Client: One glutamine on this target, a universal stress protein from Loigolactobacillus, is ringed by backbone hydrogen bonds with my nanobody's CDR3 loop.

The target is: MLEKKRQILVAVDGSPQAQRAFVKGVQIARQSQGQLHLLAVLDIWNRDYQYDFHHDQNRDDFTTQLVQRTEKQLQQLQADAHDLGLADCAYHIRFGNPRTVIAHDFVQDHQIDLILVGATGKGAVTRMLIGSTANYITRAAPCDVLVVHSAL

The starting nanobody is: QVQLQESGGGLVQAGGSLRLSCTTSGFTSSILAISWFRQAPGEEREFVGAIYTAADGTDYADSVKGRFTISRDNAKNTFYLQMNSLKTEDTAVYYCAALAGASIEFWAPSKYWGQGTQVTVSS

A model of the two together, with the target as the first chain:
Amino acid sequence: MLEKKRQILVAVDGSPQAQRAFVKGVQIARQSQGQLHLLAVLDIWNRDYQYDFHHDQNRDDFTTQLVQRTEKQLQQLQADAHDLGLADCAYHIRFGNPRTVIAHDFVQDHQIDLILVGATGKGAVTRMLIGSTANYITRAAPCDVLVVHSAL
Amino acid sequence: QVQLQESGGGLVQAGGSLRLSCTTSGFTSSILAISWFRQAPGEEREFVGAIYTAADGTDYADSVKGRFTISRDNAKNTFYLQMNSLKTEDTAVYYCAALAGASIEFWAPSKYWGQGTQVTVSS
Repeated sequence: MLEKKRQILVAVDGSPQAQRAFVKGVQIARQSQGQLHLLAVLDIWNRDYQYDFHHDQNRDDFTTQLVQRTEKQLQQLQADAHDLGLADCAYHIRFGNPRTVIAHDFVQDHQIDLILVGATGKGAVTRMLIGSTANYITRAAPCDVLVVHSAL
Repeated sequence: QVQLQESGGGLVQAGGSLRLSCTTSGFTSSILAISWFRQAPGEEREFVGAIYTAADGTDYADSVKGRFTISRDNAKNTFYLQMNSLKTEDTAVYYCAALAGASIEFWAPSKYWGQGTQVTVSS
């Protein structure tokens, strides 16, 4: 019988819900002796994305700066996971539509057993609604999905 | 300003018990987790256990499981590490650390460390 580590995915986007999903993902991975995957999906063709990063018009290197900033944020989350006693934590950056990458592509590539996502994404205002991305993932993903709400 | 203050360290005989406290103050956002670490002279810092306030649960290193318990008292803004059946190998400086929600500029929670408290277990 093969001993397969549980594969746990946390989708991160800088929202408070994603921070809570991260902490919960660390807890689950430690308790199951699993591997944690931290995933940022960069939708670089979406006009709204430019609010996440300042863009110097004299140095038009938007995509490179976005990746570098995202990697620094993911590296800090990985360090935090290590500080909570979880050594087996990897981070990933993908390009594309978040709902499709999370629910289909990444799940298949890494044999994900559990997805954690925030109920809403960055910029959402209501704690009582599930955003369109989380709703899609819960319906379409071929594995268990845990939707994490803000504290209130 | 954010502060974590450990207390309750001291000298105790093997087989004894000791309770450490980690008192929190000055936090402007939710604490997501409190963890305990220990460090013996010349060794790397070792994870002892954590309480996950965001996920409602506790977790422990294998070396202390069944002997140590983490709890909290929200009225006193204090987290506890109850150490039972102490062994000489448990001798170390014990630290608490907190992860708290951070501003939108940072994806990672903010991390804070206490100053440490000495625990010495004699044979």

Consultant: That is the target's Gln19, in a mostly helical site. All structures and binding effects here come from a prediction model, not from laboratory measurement. Numbering runs sequentially along each chain, without an antibody scheme.

Client: What does Ala102His do? That CDR3 alanine has a backbone hydrogen bond to target Gln19.

Consultant: Predicted binding is essentially unchanged from the start. Histidine keeps the bond, which probably depends little on the side chain.

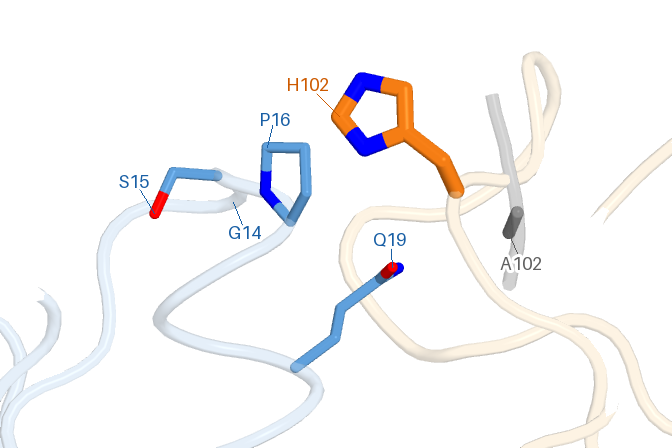
Ala102His beside target Pro16 and Gln19, with the old side chain gray, the new one orange and target residues blue. Only one of the repeated predictions is pictured each time, with dashes for its possible hydrogen bonds; only those that persist from model to model count as bonds in the text.

Client: And Tyr52Phe with Ala54Ser, in CDR2? The tyrosine rests against target Gln27 and Leu84, while the alanine grazes Arg20 and Val23.

Consultant: This mutant is predicted to bind about as well as the start. Phe52 keeps the tyrosine's partners and adds target Val23 and Val26, while Ser54 only brushes Arg20 and Lys24. The extra contacts bring no evident gain.

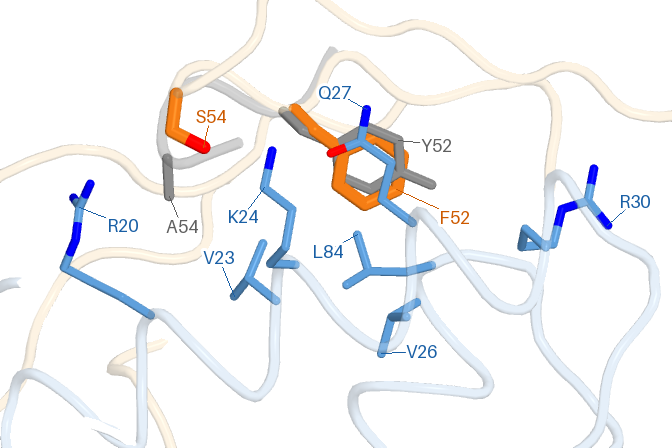
Tyr52Phe and Ala54Ser with target Arg20, Val23, Val26, Gln27 and Leu84.

Client: What about Gly57Leu with Asp59Tyr, also in CDR2? Gly57 hardly reaches target Gln27, and Asp59 lies against Arg30 in a salt bridge.

Consultant: Predicted binding is greatly reduced, and no reliable bound arrangement emerges. Losing the charge pair is a plausible cause, but so is the added bulk at either position.

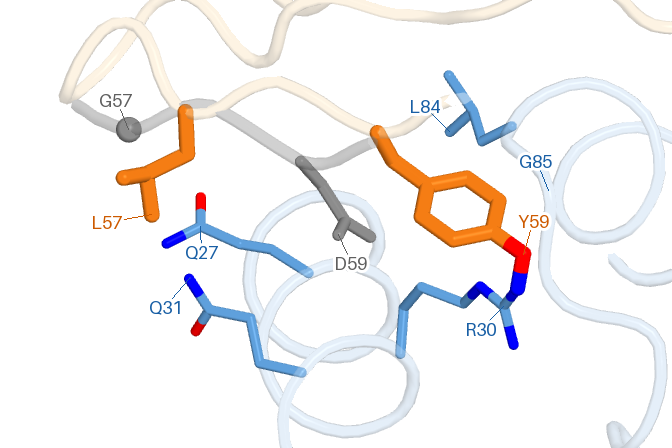
Gly57Leu and Asp59Tyr with target Gln27, Arg30 and Gln31.

Client: How does Tyr52Phe fare alone, at that contact with target Gln27 and Leu84?

Consultant: It comes out level with the start in the prediction. The ring again adds target Val23 and Val26, while the binder's Ala55 loses its packing against Lys24. The tyrosine's hydroxyl appears dispensable.

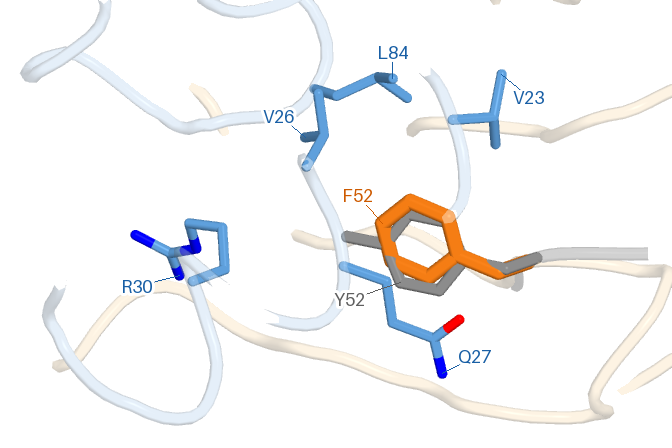
Tyr52Phe among target Val23, Val26, Gln27 and Leu84.

Client: In CDR3, Gly101 only skims target Gln19. What happens with Gly101Arg?

Consultant: There is no real change in predicted binding. The arginine leans on target Pro16 but brings its positive charge near Arg20, so repulsion may cancel what the packing offers.

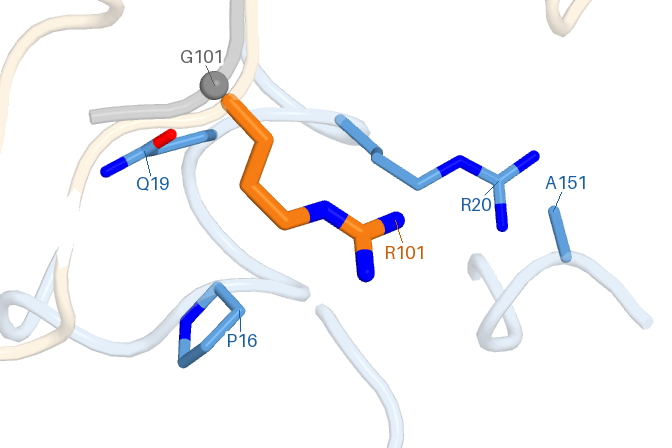
Gly101Arg near target Pro16, Gln19 and Arg20.

Client: And Asp56Thr, where the CDR2 aspartate has only a faint contact with target Gln27?

Consultant: The prediction is about the same, so the start remains the running best. Thr56 makes a backbone hydrogen bond with Gln27, and the binder's Arg45 gains a salt bridge to target Asp83. These contacts don't explain the lack of improvement.

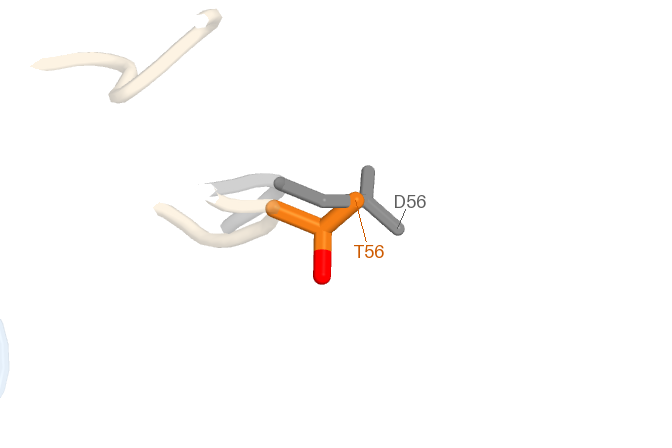
Asp56Thr, with no target residue near enough to be drawn.

Client: Take Glu105Gly with Trp107Leu, in CDR3. Glu105 has a backbone hydrogen bond to target Arg69. Trp107 sits against target Val12, Asp13, Gly14, Ala40, Thr70, Gln73 and Leu74, with backbone bonds to Gln19 and Gln73.

Consultant: This mutant is predicted to bind better and becomes the running best. Gly105 bonds backbone to backbone with target Gly14. Leu107 retains Val12, Asp13, Gln73 and Leu74, along with the bond to Gln73, and the binder's Tyr52 picks up target Val23. A flexible glycine and a smaller hydrophobic side chain may let the loop settle more comfortably, though neither mutation can be credited alone.

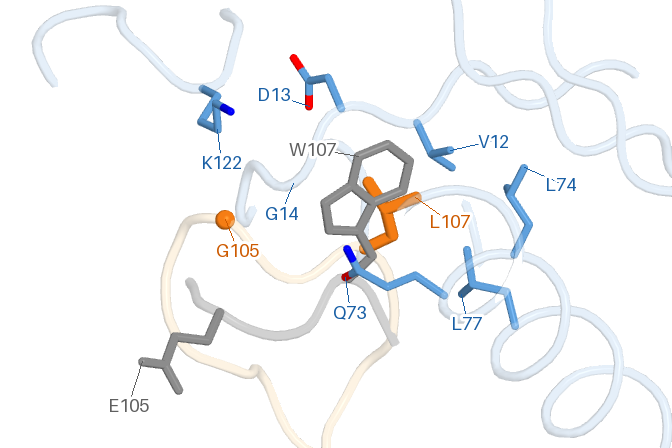
Glu105Gly and Trp107Leu with target Val12, Asp13, Gly14, Gln73 and Leu74.

Client: What of Leu32Glu with Tyr52Ala? Leu32, in CDR1, contacts target Gln19 and Val23, and Tyr52 now covers Val23, Gln27 and Leu84.

Consultant: The pair falls far behind the running best in the prediction, with no trustworthy placement on the target. Putting a charge beside Val23 while removing an aromatic ring probably spoils a hydrophobic patch, but each mutation's share is unknown.

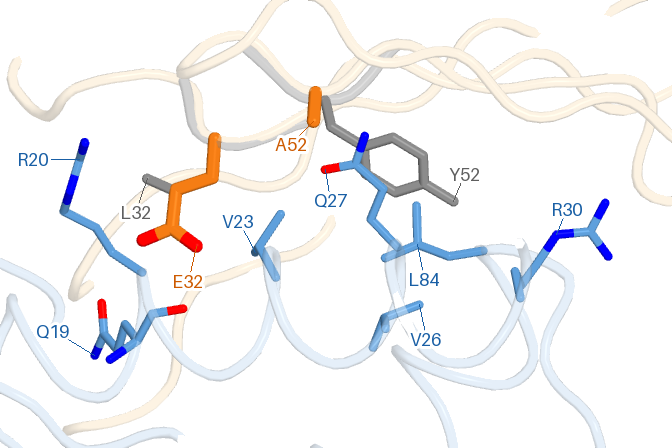
Leu32Glu and Tyr52Ala laid onto the earlier design's pose, near target Gln19, Val23, Gln27 and Leu84.

Client: And Gly101Leu, at the glycine that skims target Gln19?

Consultant: Predicted binding is greatly improved, and the mutation joins the running best. Leu101 nestles against target Pro16, Gln19 and Arg20, and the binder's Leu32 now reaches Arg20 too. Leucine likely fills space that glycine leaves empty, covering the proline ring and the carbon stems of the polar side chains without arginine's repelling charge.

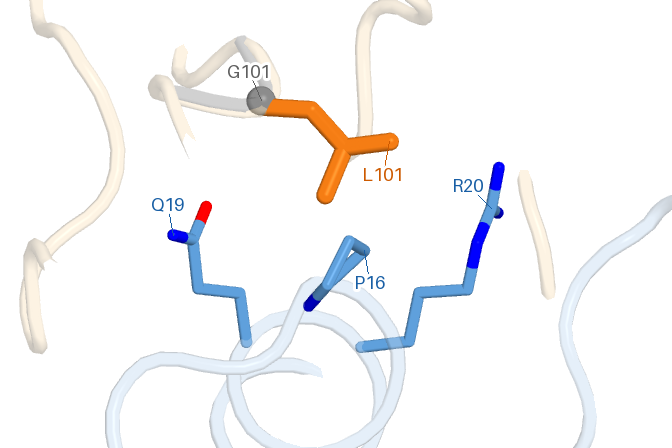
Gly101Leu with target Pro16, Gln19 and Arg20.

Client: How about Ser35Asp with Asp59Gly? Ser35, in CDR1, lies at the fringe of target Asp83 and Leu84, and Asp59 pairs with Arg30.

Consultant: That mutant is predicted to bind far worse, and its position on the target is uncertain. It removes the salt bridge and may put a negative charge near Asp83. Either could be responsible.

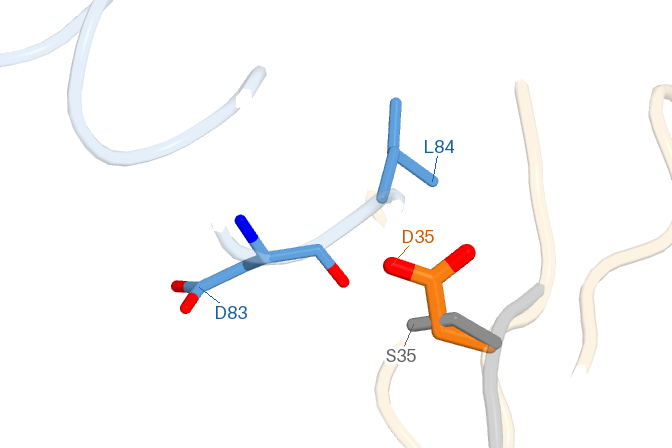
Ser35Asp laid onto the earlier design's pose, beside target Asp83 and Leu84.

Client: Ala33, in CDR1, makes only glancing contact with target Val23 and Leu84. What does Ala33Val give?

Consultant: It roughly ties with the running best in the prediction and is not kept. Valine presses on Val23, but the binder's Tyr52 and Leu99 lose their packing against target Leu84, which suggests an even trade.

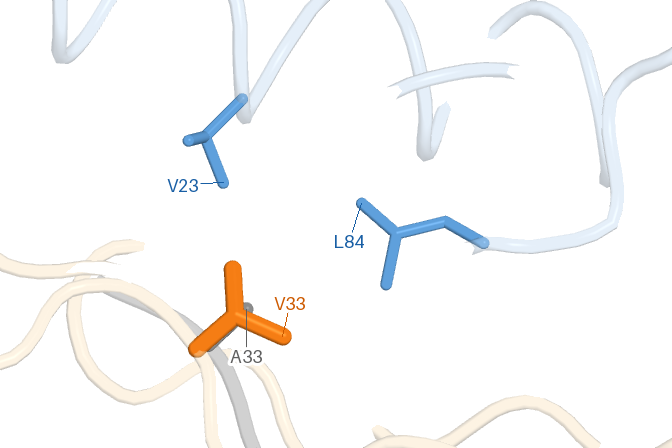
Ala33Val with target Val23 and Leu84.

Client: And Ala54Gln, where the CDR2 alanine just brushes target Arg20?

Consultant: Predicted binding holds steady, so alanine stays. Glutamine does lie against Arg20, but that contact may be too peripheral to matter.

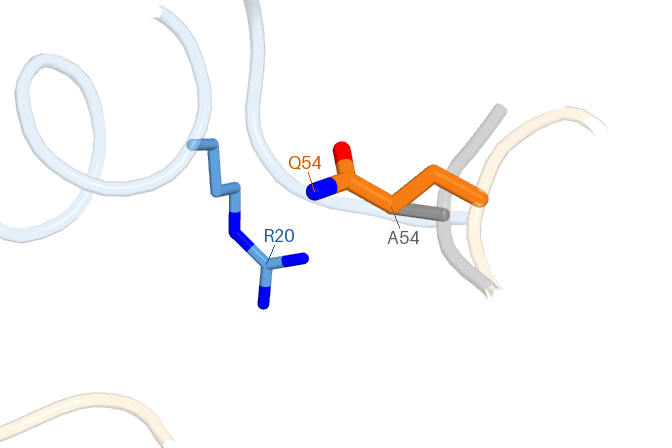
Ala54Gln beside target Arg20.

Client: What does Leu101Pro do, given that the leucine contacts target Pro16, Gln19 and Arg20?

Consultant: It comes out far behind in the prediction. Proline scarcely meets Gln19, although the binder's Pro109 gains a contact there. The loss fits the idea that this position needs leucine's nonpolar reach, and proline may also constrain the loop unfavorably.

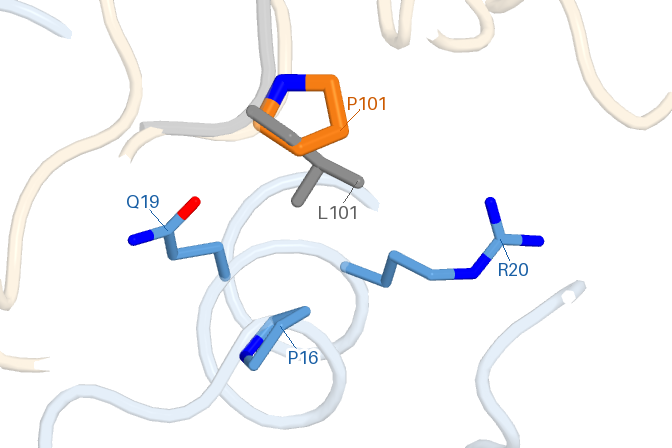
Leu101Pro with target Pro16, Gln19 and Arg20.

Client: What about Ala108Pro, where the CDR3 alanine rests on target Gln76 and Leu77?

Consultant: Predicted binding is about unchanged, and alanine stays. Proline keeps those contacts and adds target Gln73, so the position seems to accept either compact side chain.

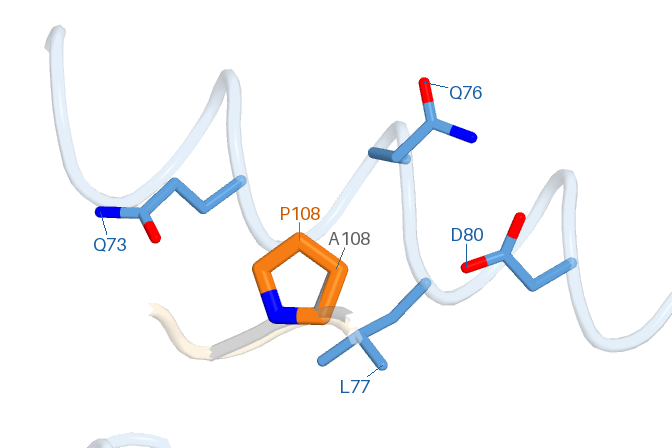
Ala108Pro with target Gln73, Gln76 and Leu77.

Client: And Ala55Asn with Ser103Pro? Ala55, in CDR2, lightly touches target Lys24 and Gln27, as Ser103, in CDR3, does Gly14 and Gln19.

Consultant: This mutant comes out ahead in the prediction and becomes the running best. Asn55 forms a hydrogen bond with target Gln27, while Pro103 has the same faint contacts as serine. The new bond may help, and proline may steady the loop, but their effects can't be separated.

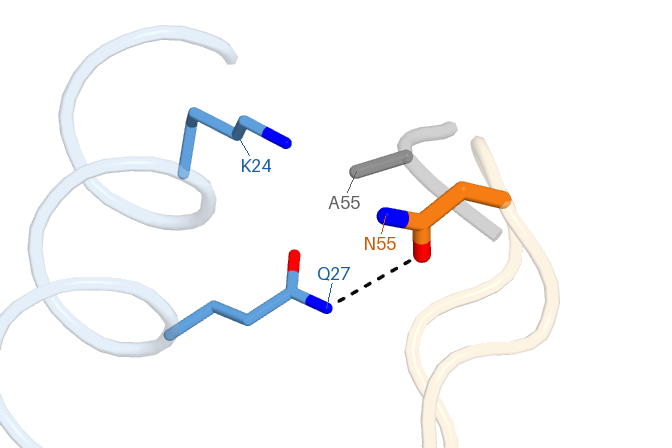
Ala55Asn with target Lys24 and Gln27.

Client: Which design is best overall?

Consultant: The one carrying Ala55Asn, Gly101Leu, Ser103Pro, Glu105Gly and Trp107Leu. It is predicted to bind far better than the start, with a confidently modelled interface.

Its sequence is: QVQLQESGGGLVQAGGSLRLSCTTSGFTSSILAISWFRQAPGEEREFVGAIYTANDGTDYADSVKGRFTISRDNAKNTFYLQMNSLKTEDTAVYYCAALALAPIGFLAPSKYWGQGTQVTVSS

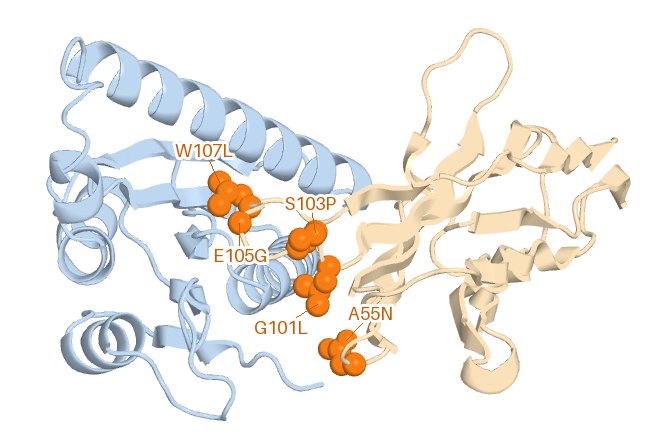
The final complex, with the target pale blue, the binder pale orange and side chains that differ from the start as orange spheres.

Client: What does this target want from a binder?

Consultant: Most clearly, the predictions favor a nonpolar side chain such as leucine at binder position 101, against target Pro16, Gln19 and Arg20. Glycine, arginine and proline all offer less. They also favor the binder pairs Gly105 with Leu107 and Asn55 with Pro103, while CDR3 keeps backbone bonds to target Gln19.

In the favored interface, binder Leu32 and an aromatic ring at 52 cover target Val23, and binder Phe37, Phe47 and Leu99 cover the stretch around target Asp83 and Leu84. Opposite charges meet, with binder Asp59 at target Arg30 and binder Lys111 at target Asp80 and Asp83.

The predictions disfavor proline at 101, combinations that strip the hydrophobic cover from target Val23, and combinations that give up the salt bridge to target Arg30. Merely adding contacts at binder positions 33, 54, 56 or 108 brings no predicted gain.